# Designing a minibinder against a Micromonospora GntR regulator

The target is a GntR-family DNA-binding transcriptional regulator from Micromonospora.

Target sequence: MATAIAREGSTEQASGASRVAAVLRRRMMEGQLKSGEFLREARLVEDLSVSRNTLREGFRLLTQERLVVYEANRGVRVRTLGPDDVHDIYQMRRVLELGAIENAGPSLTEPGMLAQVDAAVRDGYAYAYRGMWSAVGTANMEFHVAIVRLAGSERLTVAAESLLTEMRLAFGAVEDLQPFHEPYLETNERISELLRAGDTGQASREMAVYLERAQRQLLAATTP

Starting binder sequence: MPRSNETLQRFIRFMLRQALYQAQENGDDNIDDEVKEVLKEMAGMSEEEAEEAVRAELDREDER

Computed backbone of the complex, before any changes:
């Protein structure tokens, strides 16, 4: 359980293009590929042991996820998010996440419904204790996706996964991830406990304050 | 500066609470063992470190 994020067997089940996308997405989420960085095709062909055509199929998948962009005569680049992107992402997050909380009431009594929320809280604490702040960021992404999943719609969950992966790129220029993730560990736990208690009203209010604070913090870090 | 001890205390407290919820639903009495295993696997603790950390948190909760 504790290493489920790192031990997911996606590379064993993926087609070549899907494996390329999964590896590069993980590198973006972990900060190994930075916002604005150009992808080096010849090196990636060698590193990933794929054909150039398979690599380019992987790039097309990442383009559909808004994670990379083709620049004529320069190649494929990891997207750079600006303040307008951050504003738009947080507008969508408020609709999805607050709506999911406010409409989750009946499902919260099912024993397994909060398992993914709780696992994300646990993972966040474990990685924070080990000083692994990029992994804490991943656990935080999983927390918010798990919140949207409470709405019971696979389409909403897929949208949230895509949205929060894109949001991770906004952290690409942030040199110190600890202040961006550490303050929210306790808040995530508190929201989980409010949901377990069935207090979706207070959980929604806590999440709204969370999103407002997080948006301001991220906008301040992305302003020149 | 946040200290790793506070993060560890919250981690253990959260894990104990989760194990208690599970035990109440399943009748399982192995709360401490499950938390110790998570600490060893996810936090890299030895058996002795995990036992001490869990005991310290249980003692702290009892003093409330």
């Amino acid at each position: 359980m504790a290493t489920a994020i790192a031990r997911e067997g996606s590379t064993e089940q993926a087609s070549g293009a899907s494996r390329v996308a999964a590896v590069l997405r993980r590198r973006m989420m972990e900060g190994q590929l930075k916002s604005g960085e150009f992808l080096r095709e010849a090196r990636l062909v060698e590193d990933l042991s794929v054909s150039r055509n398979t690599l380019r199929e992987g790039f097309r998948l990442l383009t559909q996820e808004r994670l990379v962009v083709y620049e004529a005569n320069r190649g494929v680049r990891v997207r750079t998010l600006g303040p307008d992107d951050v504003h738009d992402i947080y507008q969508m997050r408020r609709v999805l996440e607050l709506g999911a909380i406010e409409n989750a009431g009946p499902s919260l009594t099912e024993p397994g419904m909060l398992a993914q929320v709780d696992a994300a809280v646990r993972d966040g604490y474990a990685y924070a204790y080990r000083g692994m702040w990029s992994a804490v960021g991943t656990a935080n992404m999983e927390f918010h996706v798990a919140i949207v999943r409470l709405a019971g719609s696979e389409r909403l969950t897929v949208a949230a996964e895509s949205l929060l992966t894109e949001m991770r790129l906004a952290f690409g220029a942030v040199e110190d991830l600890q202040p961006f993730h550490e303050p929210y560990l306790e808040t995530n736990e508190r929201i989980s406990e409010l949901l377990r208690a069935g207090d979706t009203g207070q959980a929604s209010r806590e999440m709204a304050v969370y999103l407002e604070r997080a948006q301001r913090q991220l906008l301040a870090a992305t302003t020149p | 500066m946040p200290r790793s001890n506070e993060t560890l205390q919250r981690f253990i407290r959260f894990m104990l609470r989760q194990a208690l919820y599970q035990a109440q639903e399943n009748g399982d009495d192995n709360i401490d063992d499950e938390v110790k295993e998570v600490l060893k696997e996810m936090a890299g603790m030895s058996e002795e470190e995990a036992e001490e950390a869990v005991r310290a948190e249980l003692d702290r909760e009892d003093e409330r």

Every structure and binding outcome here comes from computational prediction rather than measurement.

## The binder's first helix and its neighbors

Trial 1 changes the starting binder's phenylalanine 14 to histidine and alanine 43 to leucine. The variant is predicted to engage the target about as strongly as before. In the first helix, His14 keeps the phenylalanine's contacts with the target's Asp118, Val121 and Arg122, trades Glu189 for Tyr125, and hydrogen bonds to the Asp118 backbone. In the second helix, Leu43 reaches beyond the target's Tyr129 to Ala126 and Arg130. These additions bring no net gain, so the starting design remains the current lead.

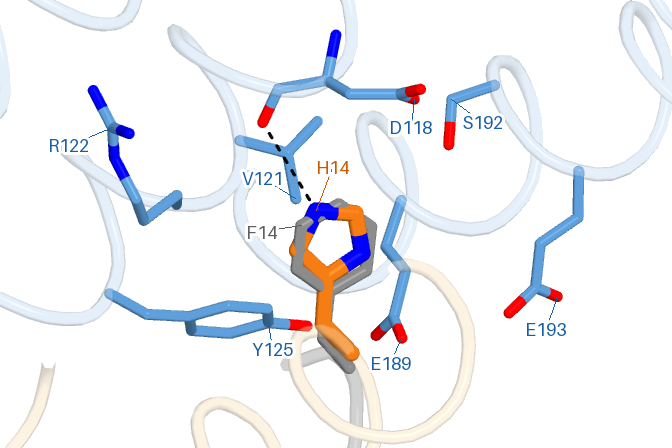
Phenylalanine 14 to histidine near the target's Asp118, Val121, Arg122 and Tyr125, with the old side chain gray, the new one orange and target residues blue. The close-ups each come from a single predicted structure, whose polar contacts are dashed; the text counts only contacts that most of the models share.

In trial 2, once arginine 10 goes to tyrosine, arginine 17 to phenylalanine and tyrosine 21 to phenylalanine, predicted binding becomes far weaker. In the current lead, Arg10 forms a salt bridge with the target's Glu186, Arg17 pairs with Glu189 and Glu193, and Tyr21 rests against the target's Arg196. The variant has no reliable docked position. Removing positive charge opposite these glutamates is a plausible cause, and the replacements are dropped.

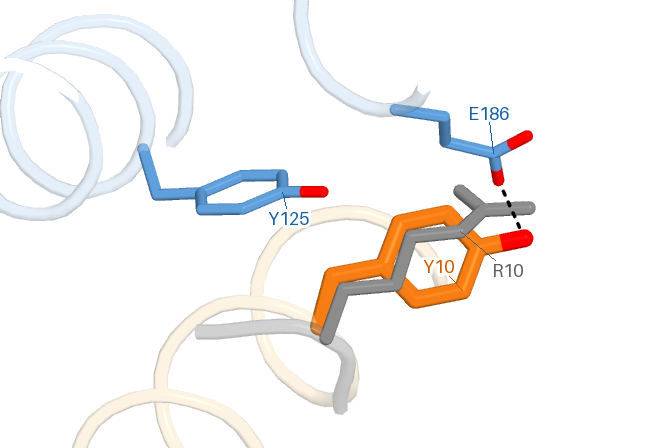
Arginine 10 to tyrosine, beside the target's Tyr125 and Glu186.

Trial 3 combines proline 2 to aspartate, arginine 10 to glutamate, arginine 17 to proline and glutamate 25 to glutamine. The set appears highly unfavorable to predicted binding and is discarded. Binder positions 2 and 25 had no steady contacts to lose, and the variant cannot be placed with confidence. Glu10 would likely repel the target's Glu186, while Pro17 gives up the salt bridges and may disrupt the helix.

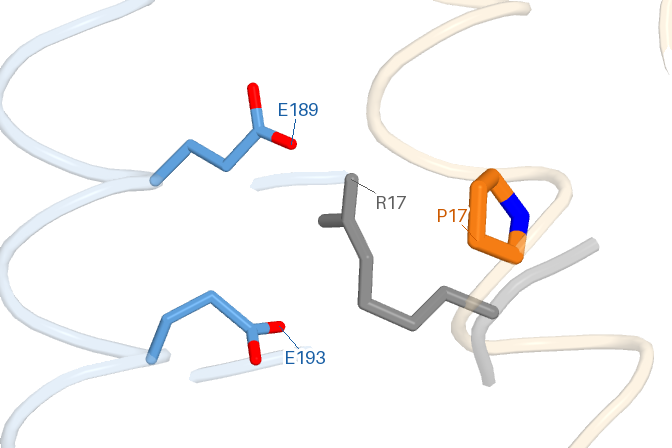
Arginine 17 to proline near the target's Glu189 and Glu193, with the variant laid onto the earlier design's pose.

Trial 4 changes phenylalanine 14 to isoleucine, methionine 15 to glutamate and methionine 45 to leucine. This variant is predicted to engage the target less strongly than the current lead, which stays. Binder residues Phe14 and Met15 both lay against the target's Arg122, and Met45, in a loop, against Tyr129. How the new side chains sit is uncertain, but losing a ring and a nonpolar chain around Arg122 may cost more than a glutamate's charge could repay.

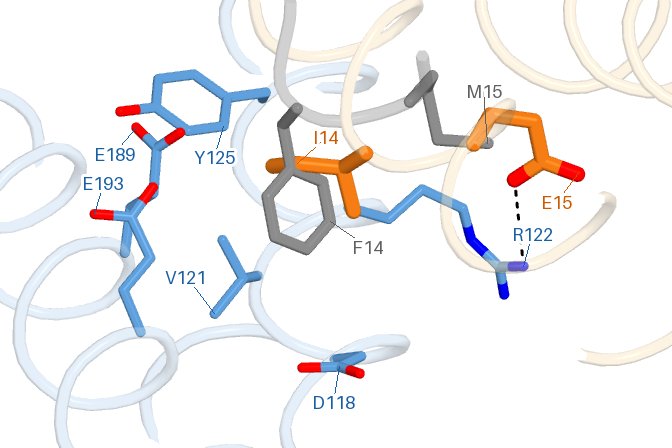
Phenylalanine 14 to isoleucine and methionine 15 to glutamate, near the target's Asp118, Val121 and Arg122.

## Around the target's Tyr125 and Tyr129

Trial 5 introduces threonine 7 to isoleucine, glutamine 18 to valine, methionine 42 to phenylalanine and methionine 45 to phenylalanine. With these, the design becomes a tighter binder in the prediction, and the new current lead. Like their predecessors, Ile7 meets the target's Ala128 and Tyr129, and Phe45 meets Tyr129, but their greasy or aromatic surfaces may suit that patch better. The binder's Arg3 also gains a salt bridge to the target's Glu182.

Some contacts disappear. Val18 stays on the target's Asp118 without the glutamine's hydrogen bond to Arg196. Phe42 keeps Arg122 and a backbone hydrogen bond to Arg130, but leaves Asp123 and Ala126. No single replacement can take the credit.

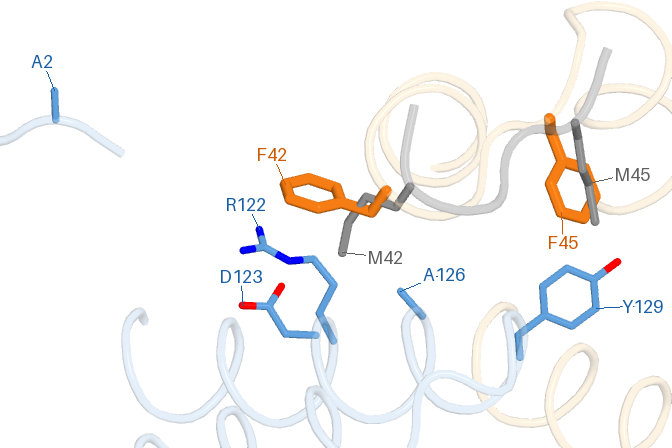
Methionine 42 and methionine 45 to phenylalanine, with the target's Arg122, Asp123, Ala126 and Tyr129.

Trial 6 brings serine 4 to asparagine, arginine 17 to serine and alanine 43 to leucine. Together they seem favorable to predicted binding, and all are carried forward. Asn4 lies on the target's Tyr129 as the serine did. Ala43 only grazed Tyr129 and Arg130, whereas Leu43 settles against both and Ala126. That fuller packing may help, although it accompanied no gain in trial 1. Ser17 gives up the salt bridges to the target's Glu189 and Glu193 and just brushes Arg196, so those charge pairs look dispensable.

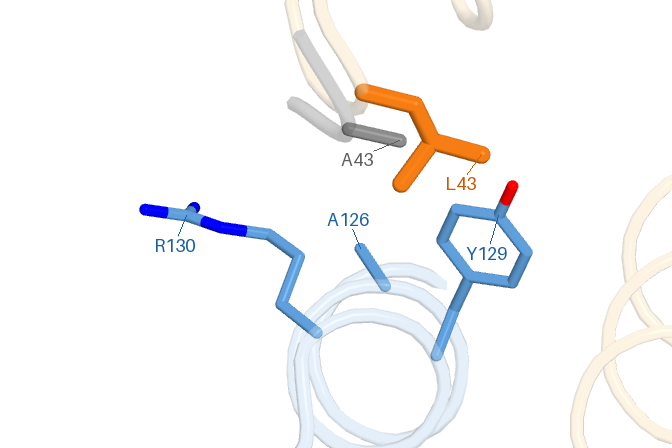
Alanine 43 to leucine, facing the target's Ala126, Tyr129 and Arg130.

Trial 7 changes asparagine 4 to valine, arginine 10 to tyrosine and phenylalanine 11 to isoleucine. The variant is expected to engage the target far less strongly than the current lead, and is set aside. Asn4 touched the target's Tyr129, Arg10 lay along Tyr125 while pairing with Glu186 and Glu189, and Phe11 covered Arg122, Tyr125 and Ala126. No dependable pose emerges, perhaps because a charged anchor and the ring beside it vanish together.

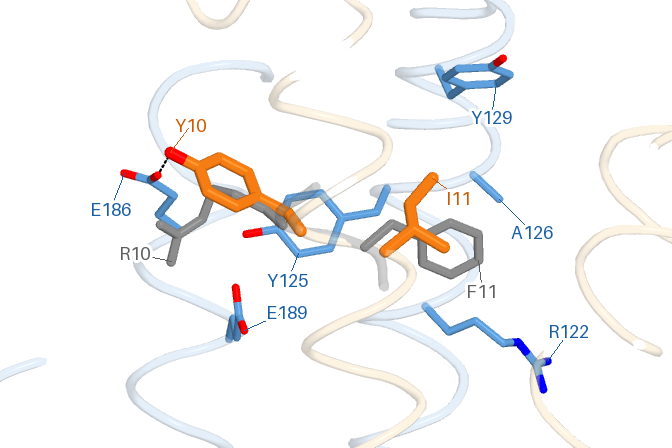
Arginine 10 to tyrosine and phenylalanine 11 to isoleucine, near the target's Arg122, Tyr125, Ala126, Glu186 and Glu189.

## Facing the target's Asp118, Glu186 and Arg196

In trial 8, once arginine 10 goes to lysine, tyrosine 21 to tryptophan, alanine 23 to arginine and glutamate 25 to histidine, the design becomes a weaker binder in the model. Lys10 keeps the target's Tyr125 and Glu186 but loses the salt bridge to Glu189, which the binder's Arg13 picks up. Trp21 rests on the target's Arg196 as the tyrosine did, while Arg23 and His25 make no lasting contact. Arginine's broader charged tip may matter, but this trial cannot single it out. The current lead is unchanged.

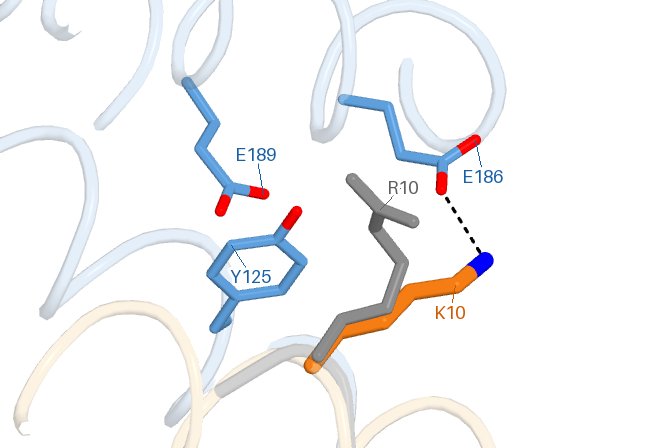
Arginine 10 to lysine, with the target's Tyr125, Glu186 and Glu189.

Trial 9 pairs phenylalanine 14 to histidine with leucine 20 to alanine. The pair appears favorable to computed binding, and this variant becomes the current lead. His14 retains the packing on the target's Asp118, Val121, Arg122 and Glu189 and adds a hydrogen bond to the Asp118 backbone, something phenylalanine's ring cannot do. Binder position 20 has no steady contact either way, while Ile7 now also reaches the target's Tyr125. Since His14 made the same bond in trial 1, any benefit probably depends on the surrounding sequence.

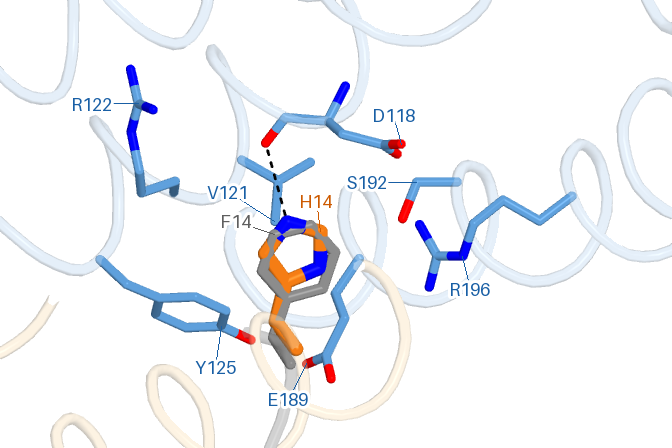
Phenylalanine 14 to histidine, among the target's Asp118, Val121, Arg122 and Glu189.

Trial 10 changes leucine 8 to valine, arginine 10 to methionine, serine 17 to glutamine and valine 18 to glutamate. The variant is predicted to engage the target far less strongly than the current lead, and is not kept. The original residues met the target's Tyr129, Glu186, Arg196 and Asp118 respectively, with Ser17 by now forming a hydrogen bond. The new pose is unresolved, but Met10 cannot form a salt bridge, and Glu18 would put negative charge beside the target's Asp118.

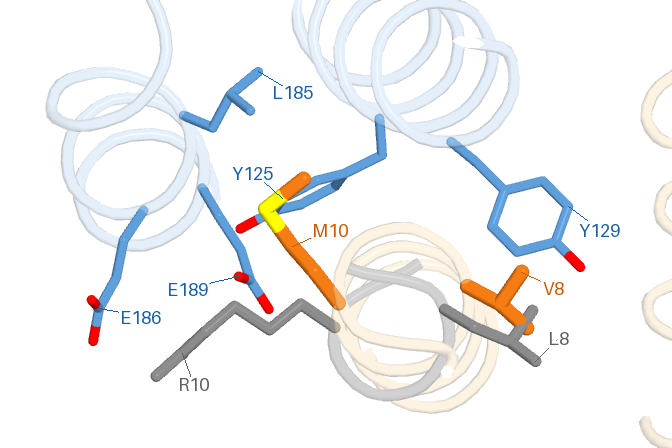
Arginine 10 to methionine and leucine 8 to valine near the target's Tyr125, Tyr129 and Glu186, with the variant laid onto the earlier design's pose.

## The ends of the first helix and the rim of the interface

In trial 11, once isoleucine 7 goes to valine and leucine 8 to threonine, predicted binding weakens. Val7 keeps the target's Tyr125 and Tyr129 but no longer reaches Ala128. Thr8 only skims Tyr129, where the leucine sat firmly, and the binder's Asn4 slips off that ring as Arg3 moves onto it. Shorter side chains probably cover this patch less well, and neither is retained.

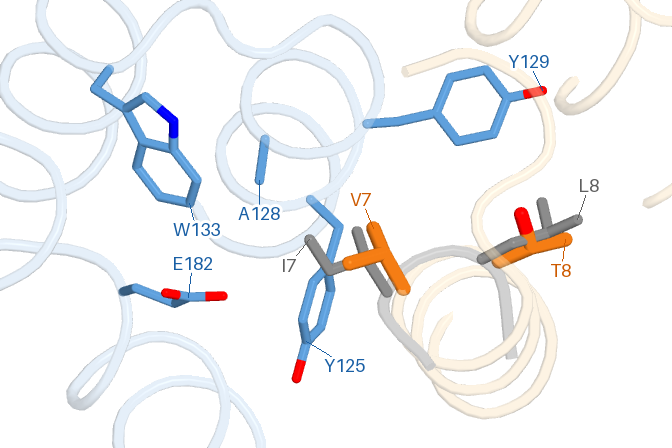
Isoleucine 7 to valine and leucine 8 to threonine, beside the target's Tyr125, Ala128 and Tyr129.

Trial 12 combines asparagine 5 to glutamate, tyrosine 21 to tryptophan and glutamate 25 to asparagine. These seem unfavorable to modelled binding, so the current lead stays. Trp21 keeps the target's Arg196, adds a hydrogen bond to its backbone and reaches Leu114. Binder position 5 stays clear of the target, and Asn25 loses a faint touch on Pro111. The contacts do not explain the decline.

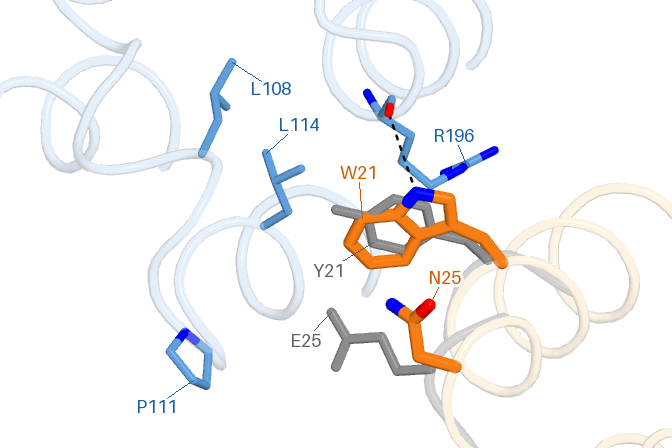
Tyrosine 21 to tryptophan and glutamate 25 to asparagine, near the target's Pro111, Leu114 and Arg196.

Trial 13 changes asparagine 5 to glutamate, glutamine 9 to serine and, in the third helix, glutamate 61 to methionine. The variant is predicted to engage the target more strongly than the current lead, and takes its place. None of these binder positions steadily touches the target before or after. An effect on the binder's own fold is possible, but the contacts offer no explanation.

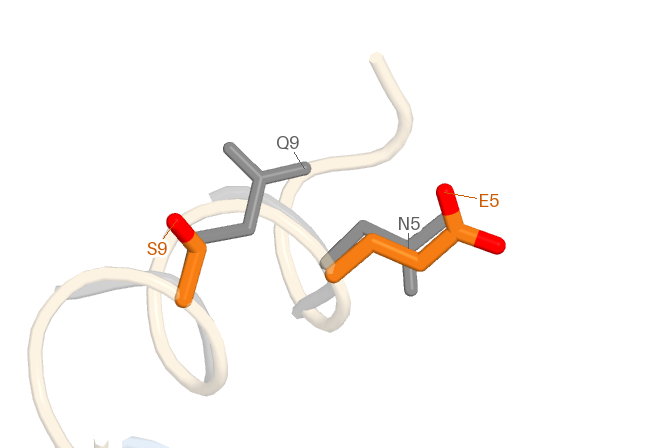
Asparagine 5 to glutamate and glutamine 9 to serine, with no target residue close enough to be drawn.

In trial 14, once glutamine 22 goes to leucine, valine 35 to alanine and serine 46 to threonine, the design is expected to be a far weaker binder. None of the old residues held a steady target contact, and of the new ones only Leu22 grazes the target, at Pro111. The interface does not account for so large a drop, though trimming Val35 might loosen the binder's internal packing. The replacements are dropped.

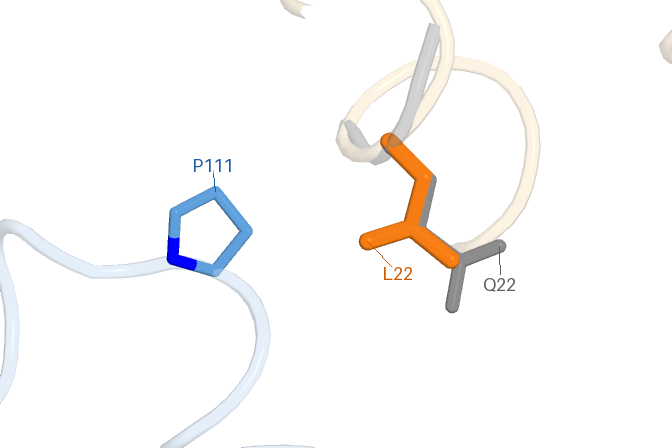
Glutamine 22 to leucine, next to the target's Pro111.

Trial 15 brings glutamate 6 to histidine, phenylalanine 11 to leucine, valine 18 to lysine and tyrosine 21 to glutamate. The combination appears unfavorable to predicted binding and is not adopted. His6 gains a hydrogen bond to the target's Glu186, and Glu21 a salt bridge to Arg196, while Leu11 and Lys18 keep their predecessors' partners. However, the binder's Arg10 loses Glu186, salt bridge included, and Arg3 no longer packs against the target's Glu182. His6 may be competing with Arg10, and losing the rings at 11 and 21 could also cost.

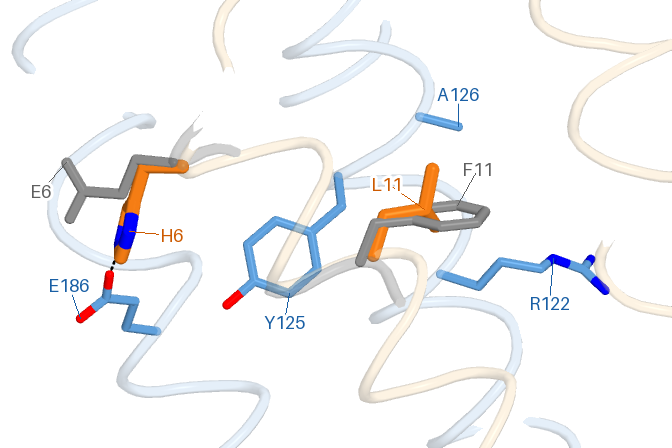
Phenylalanine 11 to leucine and glutamate 6 to histidine, with the target's Arg122, Tyr125, Ala126 and Glu186.

## The whole interface

The best design overall comes from trial 13 and carries the replacements of trials 5, 6, 9 and 13. It is predicted to bind far better than the starting design, with a confidently modelled interface.

Final binder sequence: MPRNEEILSRFIRHMLSVAAYQAQENGDDNIDDEVKEVLKEFLGFSEEEAEEAVRAELDRMDER

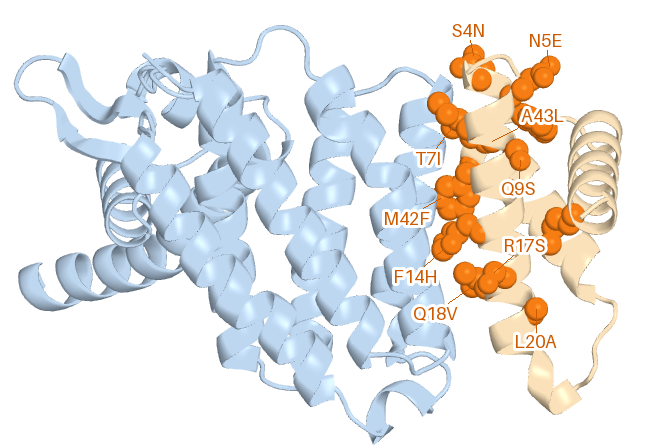
The final complex, with the target pale blue, the binder pale orange and side chains that differ from the start as orange spheres.

Because replacements always come in groups, preferences at single positions are inferences. The predictions favor generous nonpolar cover over the target's Tyr125, Ala126, Ala128 and Tyr129, supplied by the binder's Ile7, Leu8, Phe11, Leu43 and Phe45, with Met15 and Phe42 against the target's Arg122. They favor arginine at binder position 10, paired with the target's Glu186: every variant that replaces it fares worse, even with lysine. The binder's Arg3 adds a salt bridge to the target's Glu182.

Farther along the first helix, the favored binder has a ring at 14, in the end a histidine bonded to the target's Asp118 backbone, with valine at 18 against Asp118, and serine at 17 and tyrosine at 21 meeting Arg196.

The predictions argue against shortening binder positions 7 and 8 together, giving up the ring at 11, or putting proline in the first helix or glutamate at 10 or 18. Tryptophan at 21 appears only in weaker predicted binders, even when it adds contacts, and positions that never touch the target cannot be assumed free to change.